Building a Minibinder for a Monothiol Glutaredoxin-S17-like Protein

The only cysteine in this target sits in a loop at the edge of the binding site, among the aromatic and greasy residues a binder must cover. The target is a monothiol glutaredoxin-S17-like protein from Mesangiospermae, and the chain used here may be a single domain of it.

Target sequence: MGGSVRDVKSKAELDEAVSGGSPVVLHFWASWCEASKHMDQLVSHLATDFPHTHFLRVEAEEQPEISETYSVSAVPFFVFFKVIDRFVSVINYVDSVN

The binder is a minibinder of 85 residues.

Starting sequence: DEELIKIAKKIIKGAFELIPELAKNAKSPEEAQFVLNFVRRMIYMIKRFMAGDDDAADDEEIKLYLEKFKEAEKYIKKLLKELSQ

Co-folded model of the target and the binder:
Amino acid sequence: MGGSVRDVKSKAELDEAVSGGSPVVLHFWASWCEASKHMDQLVSHLATDFPHTHFLRVEAEEQPEISETYSVSAVPFFVFFKVIDRFVSVINYVDSVN
Amino acid sequence: DEELIKIAKKIIKGAFELIPELAKNAKSPEEAQFVLNFVRRMIYMIKRFMAGDDDAADDEEIKLYLEKFKEAEKYIKKLLKELSQ
């Protein structure tokens, strides 16, 4: 059951993934960004080490609805979701554009 | 959320380890601005993570890396200024 990083390709898919009761780490990356590709490799290793946490990645430019939801203006970027009493809390979400 | 804090620390440390090479390879104002944006977003992410989790806010290693990123921001701002001349 060792982890792999799931590519998320729609807002609905993201919403389903974060509602599942496990902690989630979402990584925003881009193919032109070497730093985000390096961090993707790190996240892939973390997925193996932390099998009870769901690791997701989003190609920021290909998923503008998701990127706009979390005000992602640069990659790499990370959003953490933790479950609190049947709620999902976004630890580092920013509601405003910058 | 003890596990999530461990993960966040590894991400924070891994991101910080990229800065020397990113700064070294930034040869234009645009490239330096990219590095500055990266550092600023990491500072913001760390601050938001600490605001959302009391154990993260008290964690000495997270506090240490927040300061390390702030120092890196000062360095990259200087680099950007020099490349913009």

The cysteine is the target's Cys33. Around it lie Ala35 and Met39 on a helix, a loop running from Phe50 to Thr53, a second loop from Ala74 to Pro76, and strands carrying Phe78, Phe80 and Ile91. The binder covers this surface with two helices. Helix 1 lies along the Phe50 loop and the phenylalanine strands, while helix 2 reaches the Pro76 loop and the strand that ends near Tyr93. Each trial alters the parent sequence, meaning the best design so far, and a variant becomes the new parent only if it is predicted to bind better. The structures, and the direction of every change in binding, are computer predictions that no experiment has confirmed.

Trial 1. The substitutions are arginine in place of Lys6 on helix 1, glycine in place of Met45 on helix 2, and lysine in place of Glu71 on helix 4. Together they are predicted to weaken binding. Arg6 still lies against the target's Phe50, and position 71 has no steady target contact before or after. The clear change is at position 45, where methionine covered the target's Phe78, Phe80 and Asn92. Glycine leaves only a backbone-to-backbone hydrogen bond with Val90. Losing a greasy side chain from a greasy patch is a likely reason. The parent sequence is unchanged.

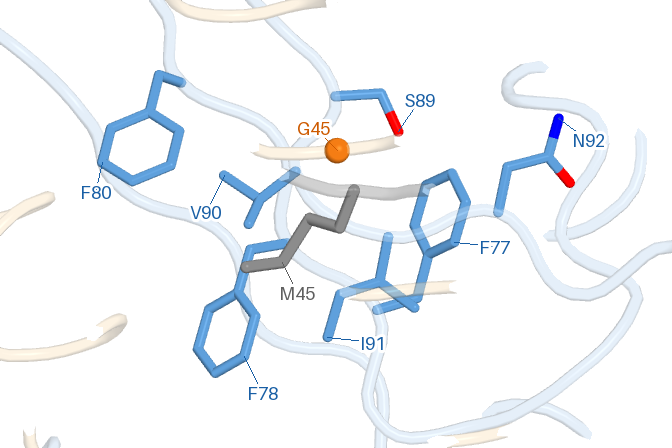
Glycine in place of Met45, with the old side chain in gray, the new residue in orange and target residues including Phe78, Phe80, Val90 and Asn92 in blue. The close-ups each come from a single predicted structure, whose polar contacts are dashed; some don't hold up in repeat predictions, and the text doesn't count them.

Trial 2. Two neighbors on helix 1 change: valine in place of Ile7 and isoleucine in place of Ala8. The pair is predicted to bind better, and it becomes the parent sequence. Val7 keeps the target's Phe50 and Phe55 but gives up Thr53. Ile8 lies against Phe80, as the smaller alanine did, and its extra greasy surface probably suits that ring. Elsewhere, the side chains of the binder's Glu3 and Arg41 gain hydrogen bonds to the backbone of the target's Thr53 and Val75, and Phe34 reaches Ala35, while Phe49 lets go of Phe80. The two substitutions were not separated, so neither can claim the gain.

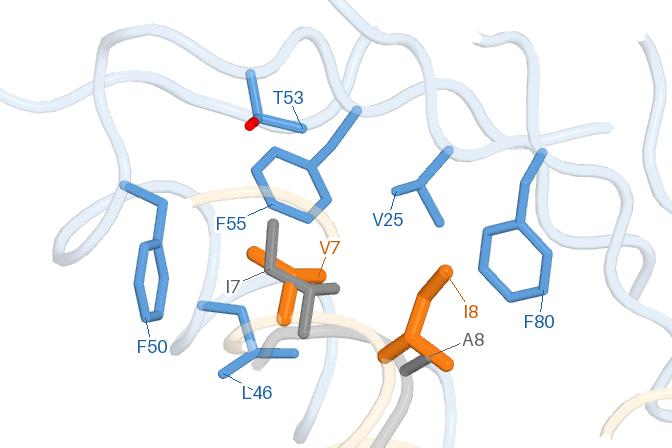
Valine in place of Ile7 and isoleucine in place of Ala8, near the target's Phe50, Phe55 and Phe80.

Trial 3. This set has methionine in place of Leu4 on helix 1, with glutamate in place of Tyr44 and phenylalanine in place of Arg48 on helix 2. Predicted affinity is much lower, so the parent stays. Met4 actually gains neighbors, adding the target's Val25 and Phe80 to Pro23. The losses are on helix 2: Glu44 gives up a light touch on Tyr93, Phe48 no longer meets Asn92, and the binder's Phe49 leaves Ile91. A large greasy residue at 48 with no target partner may be part of the cost, but the three changes cannot be told apart.

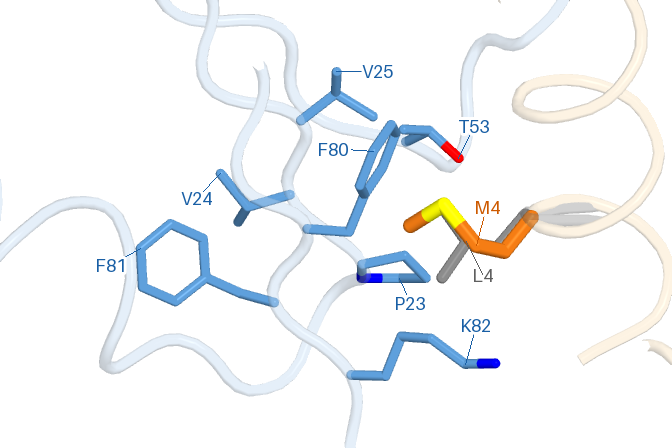
Methionine in place of Leu4, near the target's Pro23, Val25 and Phe80.

Trial 4. Proline replaces Val7 on helix 1, and glycine again replaces Met45 on helix 2. The combination is predicted to be very harmful and is not kept. Pro7 still meets the target's Phe50 and Phe55, but the whole binder shifts. Gly45 loses Phe78 and Phe80. Glu3 loses its side-chain hydrogen bonds to Thr53 and its contact with Phe50, and bonds to Thr53 through its own backbone instead. Proline fits poorly inside a helix, which may explain part of the shift.

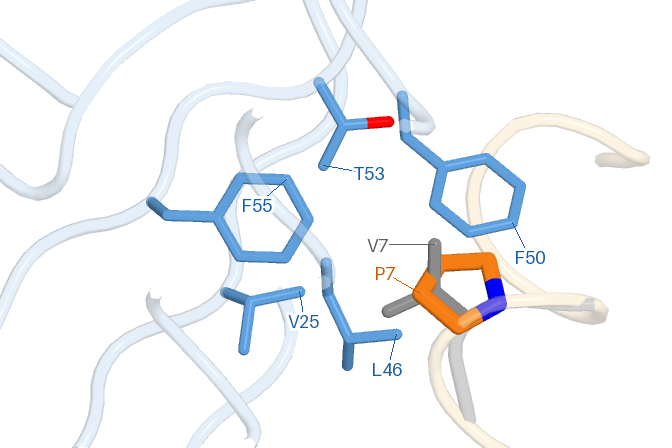
Proline in place of Val7, near the target's Phe50, Thr53 and Phe55.

Trial 5. Leucine goes in at two places, replacing Val7 on helix 1 and Tyr44 on helix 2. Binding is predicted to be strongly impaired, and the parent sequence stands. Leu7 touches more of the target than valine did, adding Val25 and Leu46 to Phe50 and Phe55. Yet Glu3 loses its hydrogen bonds to Thr53, and Leu4 loses Pro23. The larger side chain may be crowding its neighbors. Leu44, meanwhile, trades a faint contact with Tyr93 for an equally faint one with Ser96.

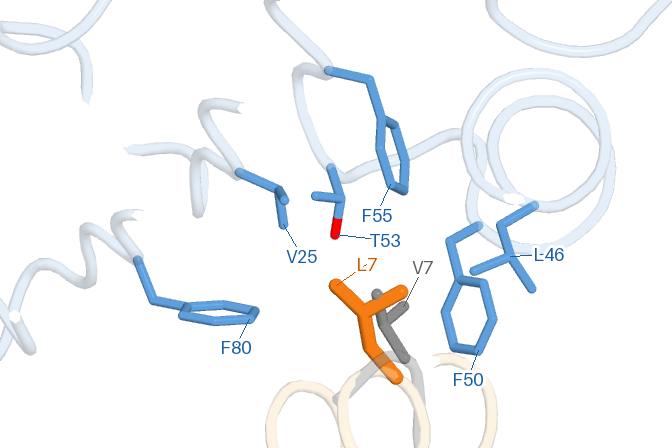
Leucine in place of Val7, near the target's Val25, Leu46, Phe50 and Phe55.

Trial 6. Here phenylalanine stands in place of Leu4 on helix 1 and leucine in place of Arg41 on helix 2. The variant is predicted to bind far worse and is dropped. Phe4 covers more of the target, meeting Pro23, Thr53, Phe80 and Lys82. Arg41 had rested on Ala74 while its side chain made hydrogen bonds to the backbone of Val75 and Pro76; Leu41 rests on Phe77 and makes none. Leucine's nonpolar side chain cannot replace those bonds, a probable cost. Glu3 also loses its hydrogen bonds to Thr53, so position 4 is not cleared.

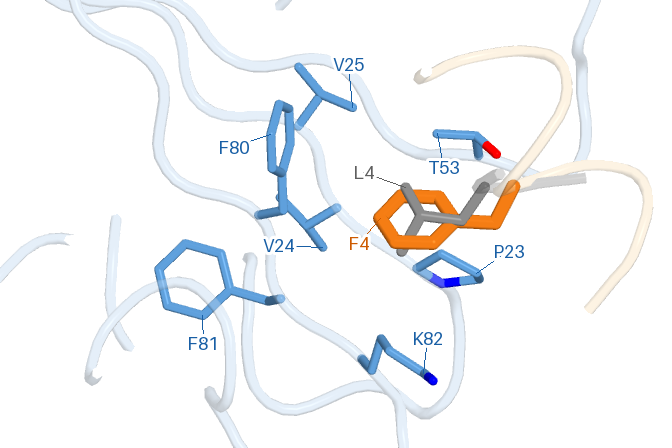
Phenylalanine in place of Leu4, near the target's Pro23, Thr53, Phe80 and Lys82.

Trial 7. Three helix 2 residues change: tryptophan in place of Phe38, alanine in place of Val39, and tryptophan in place of Phe49. The set is predicted to improve binding and becomes the new parent sequence. Phe38 met only the target's Pro76, whereas Trp38 also reaches Ala35 and Met39. Its larger aromatic surface is a reasonable explanation, although the three changes were not tested apart. Position 39 has no steady target contact either way, and Trp49 stays on Ile91 as phenylalanine did. The binder's Ala15 and Leu18 give up Met39.

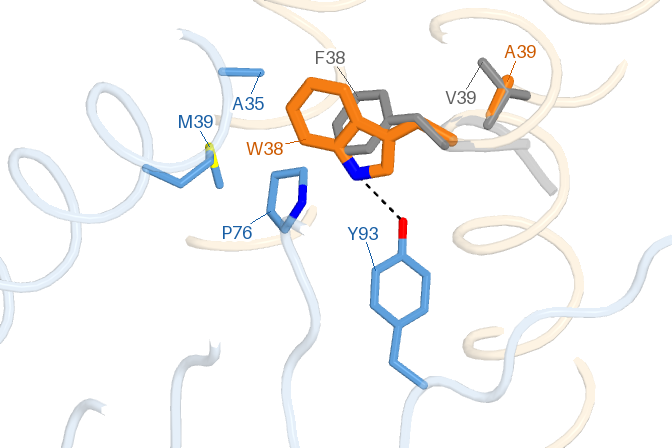
Tryptophan in place of Phe38 and alanine in place of Val39, near the target's Ala35, Met39 and Pro76.

Trial 8. Serine takes the place of Asp1, in the loop before helix 1, and arginine the place of Met42 on helix 2. Predicted affinity falls sharply, and the parent is retained. Both residues make only slight contacts: position 1 moves from the target's Lys82 to Pro23, and position 42 from Tyr93 to Pro76. The larger effect is next door, where Arg41 loses Ala74 and its hydrogen bond to the backbone of Val75. A second positive charge beside Arg41 may push it out of place. Leu18 also loses Ala35.

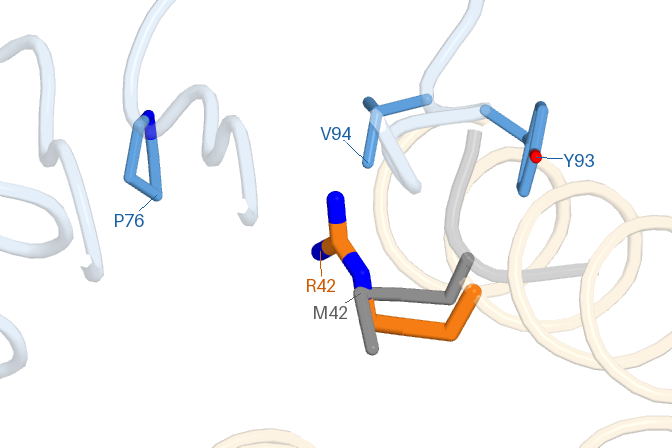
Arginine in place of Met42, near the target's Pro76, Tyr93 and Val94.

Trial 9. Valine in place of Ile8 on helix 1 is combined with arginine in place of Met42 on helix 2. This too is predicted to weaken binding greatly, and it is set aside. Val8 still meets the target's Phe80, though with a smaller side chain. Arg42 again only grazes Pro76, and Arg41 loses Ala74 and its hydrogen bonds to the backbone of both Val75 and Pro76. Crowding of two positive charges would again fit, but the share owed to Val8 is unknown.

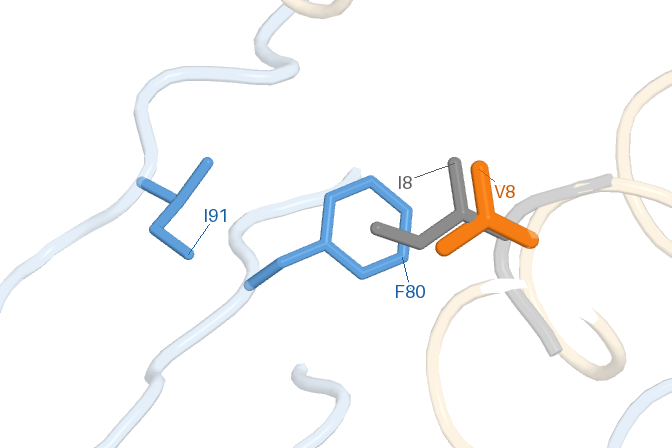
Valine in place of Ile8, near the target's Phe80 and Ile91.

Trial 10. Both changes are on helix 1: leucine in place of Val7 and isoleucine in place of Leu22. The pair is predicted to bind worse, leaving the parent as it was. Position 22 brushes the target's Ala35 before and after. Leu7 once more gains Val25 and Leu46, while Glu3 loses Phe50, His52 and its hydrogen bond to the backbone of Thr53. The larger residue at 7 again seems to gain greasy contact at the expense of Glu3.

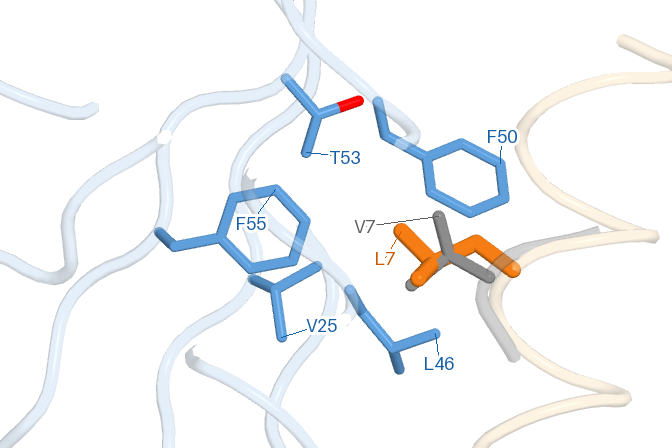
Leucine in place of Val7, near the target's Val25, Leu46, Phe50 and Phe55.

Trial 11. Three polar residues at the rim change: serine in place of Asp1, asparagine in place of Arg48 at the end of helix 2, and serine in place of Asp53 in the loop after it. The set is predicted to be harmless, with binding about the same, so the parent is kept. Asp1 and Asp53 each touched the target's Lys82 only lightly; Ser1 grazes Pro23 and Lys82, and Ser53 touches nothing steadily. Asn48 swaps a slight contact with Asn92 for one with Tyr93. Such weak contacts probably had little to lose. Trp49 also leaves Ile91, with no net penalty predicted.

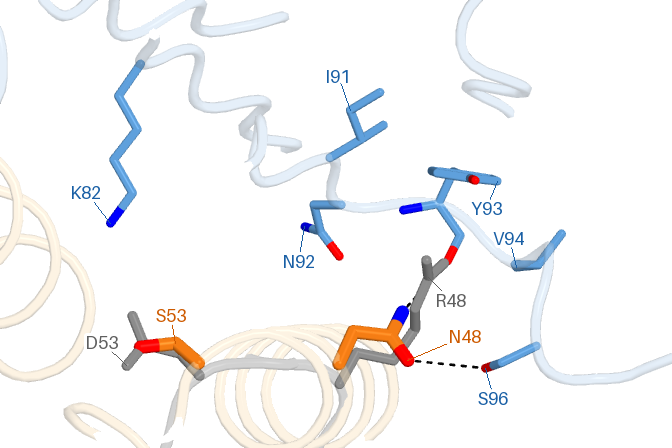
Asparagine in place of Arg48 and serine in place of Asp53, near the target's Lys82, Asn92 and Tyr93.

Trial 12. Serine in place of Asp1 and asparagine in place of Arg48 return, now with glycine in place of Met45. Predicted binding is essentially unchanged, and the parent sequence stays. Met45 had been resting on the target's Asn92 and Tyr93; Gly45 only brushes Ser89 and Ile91. The binder shifts, Glu3 loses its hydrogen bond to the backbone of Thr53, and Trp49 loses Ile91. The contacts do not explain why this costs nothing. In this parent, though, Met45 no longer covers Phe78 and Phe80, so glycine may have less to give up than before.

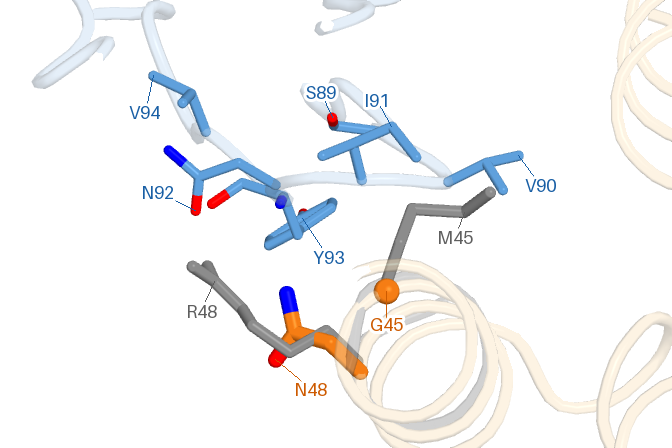
Glycine in place of Met45 and asparagine in place of Arg48, near the target's Ser89, Ile91, Asn92 and Tyr93.

Trial 13. On helix 2, methionine replaces Arg41 and tyrosine replaces Met45. The outcome is a large predicted loss of affinity, and the parent holds. Arg41 gives up Ala74, Tyr93 and its hydrogen bonds to the backbone of Val75 and Pro76, while Met41 rests on Val94 alone. An uncharged, largely greasy side chain is a poor substitute for arginine here. Tyr45 keeps Asn92 but not Tyr93. New contacts from Leu4 to Phe80 and from Leu18 to Met39 evidently do not compensate.

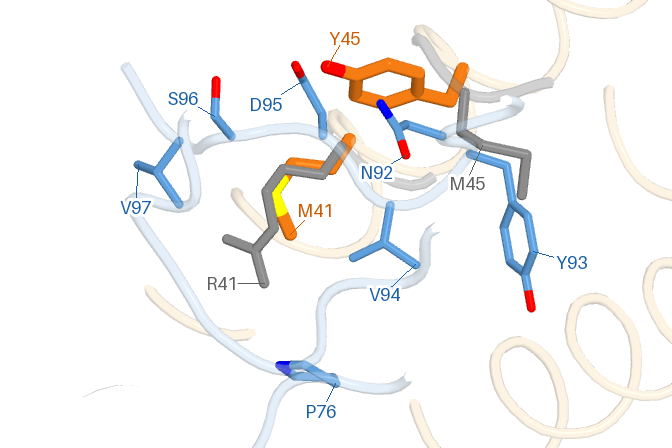
Methionine in place of Arg41 and tyrosine in place of Met45, near the target's Pro76, Asn92, Tyr93 and Val94.

Trial 14. The set is lysine in place of Glu3 and methionine in place of Leu22 on helix 1, plus lysine in place of Arg41 on helix 2. It is predicted to be strongly harmful and goes no further. Lys3 only skims the target's Phe50, losing His52 and both hydrogen bonds to Thr53. Lys41 keeps the positive charge but sits on Ile91, without arginine's bonds to the loop, so charge alone appears insufficient. Met22 meets Ala35 more firmly, and Trp49 loses Ile91. Positions 3 and 41 cannot be weighed separately.

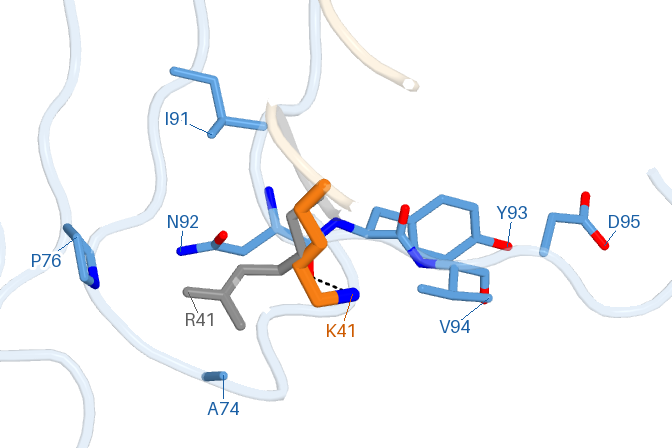
Lysine in place of Arg41, near the target's Ala74, Pro76, Ile91 and Tyr93.

Trial 15. Two charged residues on helix 1 change while keeping their sign: aspartate in place of Glu3 and arginine in place of Lys10. Predicted affinity is about the same, so the parent sequence remains. The shorter Asp3 still meets the target's Phe50 but loses His52 and the hydrogen bonds to Thr53. Arg10 keeps Leu46, leaves Phe50 and forms a salt bridge with the target's Asp49. That new pairing of opposite charges may offset what position 3 gives up.

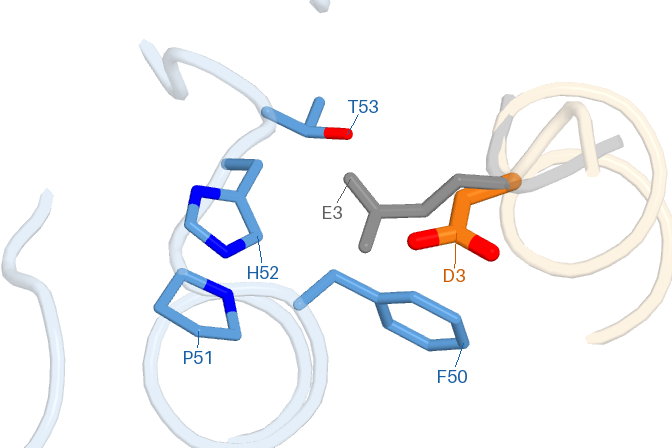
Aspartate in place of Glu3, near the target's Phe50, His52 and Thr53.

Trial 16. Helix 1 receives asparagine in place of Glu3 and tyrosine in place of Ile11. The variant is predicted to bind far worse, and the parent is not replaced. Asn3 only grazes the target's Phe50 and loses its other contacts. Tyr11 keeps Phe78 and Phe80 and gains Met39, but loses Leu46. Leu18 gains Met39, while Arg41 loses Ala74 and its hydrogen bond to the backbone of Val75. The bulkier, more polar tyrosine may fit this greasy spot less well than isoleucine, though Asn3 could share the blame.

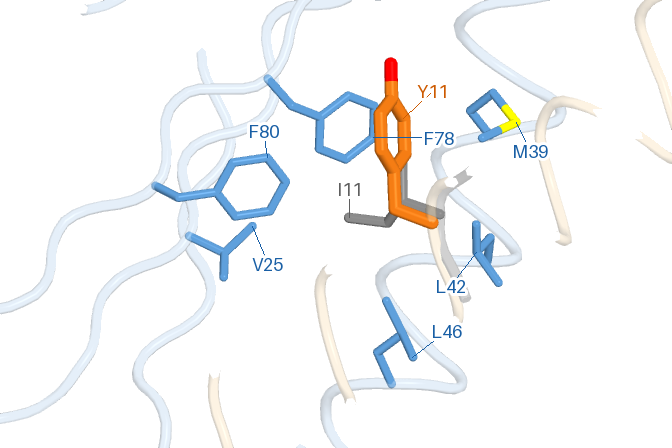
Tyrosine in place of Ile11, near the target's Met39, Leu46, Phe78 and Phe80.

The best design is therefore the parent set in Trial 7, which carries Val7, Ile8, Trp38, Ala39 and Trp49. It is predicted to bind far better than the starting sequence.

Final sequence: DEELIKVIKKIIKGAFELIPELAKNAKSPEEAQFVLNWARRMIYMIKRWMAGDDDAADDEEIKLYLEKFKEAEKYIKKLLKELSQ

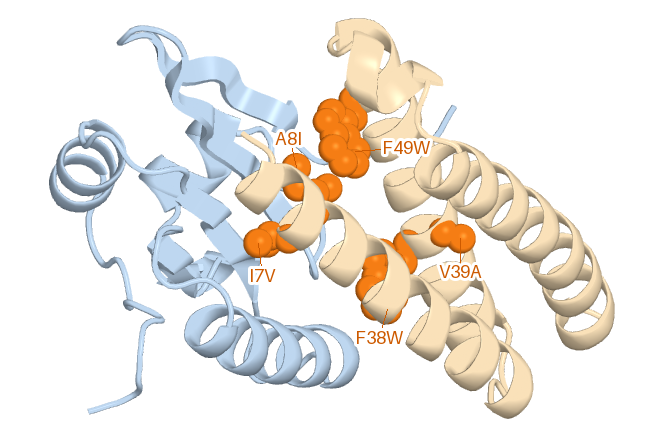
The whole final complex, with the target in pale blue, the binder in pale orange and the side chains that differ from the start as orange spheres.

What this target wants from a binder, as far as the predictions go, is a greasy helix 1, a broad aromatic on helix 2 and one well-placed arginine. On helix 1, the predictions favor a compact valine at position 7 against the target's Phe50 and Phe55; leucine and proline there appear only in weakened variants. Isoleucine at 8 and 11 suits Phe80 and its neighbors, and leucine at 4 is best left alone, since both replacements came in much weaker sets despite touching more of the target. An acidic residue at 3 looks preferable near Thr53: aspartate was tolerated alongside Arg10, while lysine and asparagine came in much weaker sets.

On helix 2, tryptophan at 38 is favored over the Ala35, Met39 and Pro76 surface, though its benefit was never isolated. Arg41 has the most consistent case. Leucine, methionine and lysine all lose its hydrogen bonds to the Val75 and Pro76 backbone, and every set containing them is predicted to be far worse. Arginine at 42 should be avoided: it was far worse with two different partners, one of which, serine at 1, was harmless in other sets. Position 44 is best kept as tyrosine, with the caution that its replacements were never tested alone. Position 45 depends on context, as glycine was harmless only in the later parent. The rim, at positions 1, 48 and 53, tolerates small polar residues, so it is a poor place to look for large gains. The broader lesson is that more contacts at one position do not guarantee better predicted binding if neighboring anchors are lost.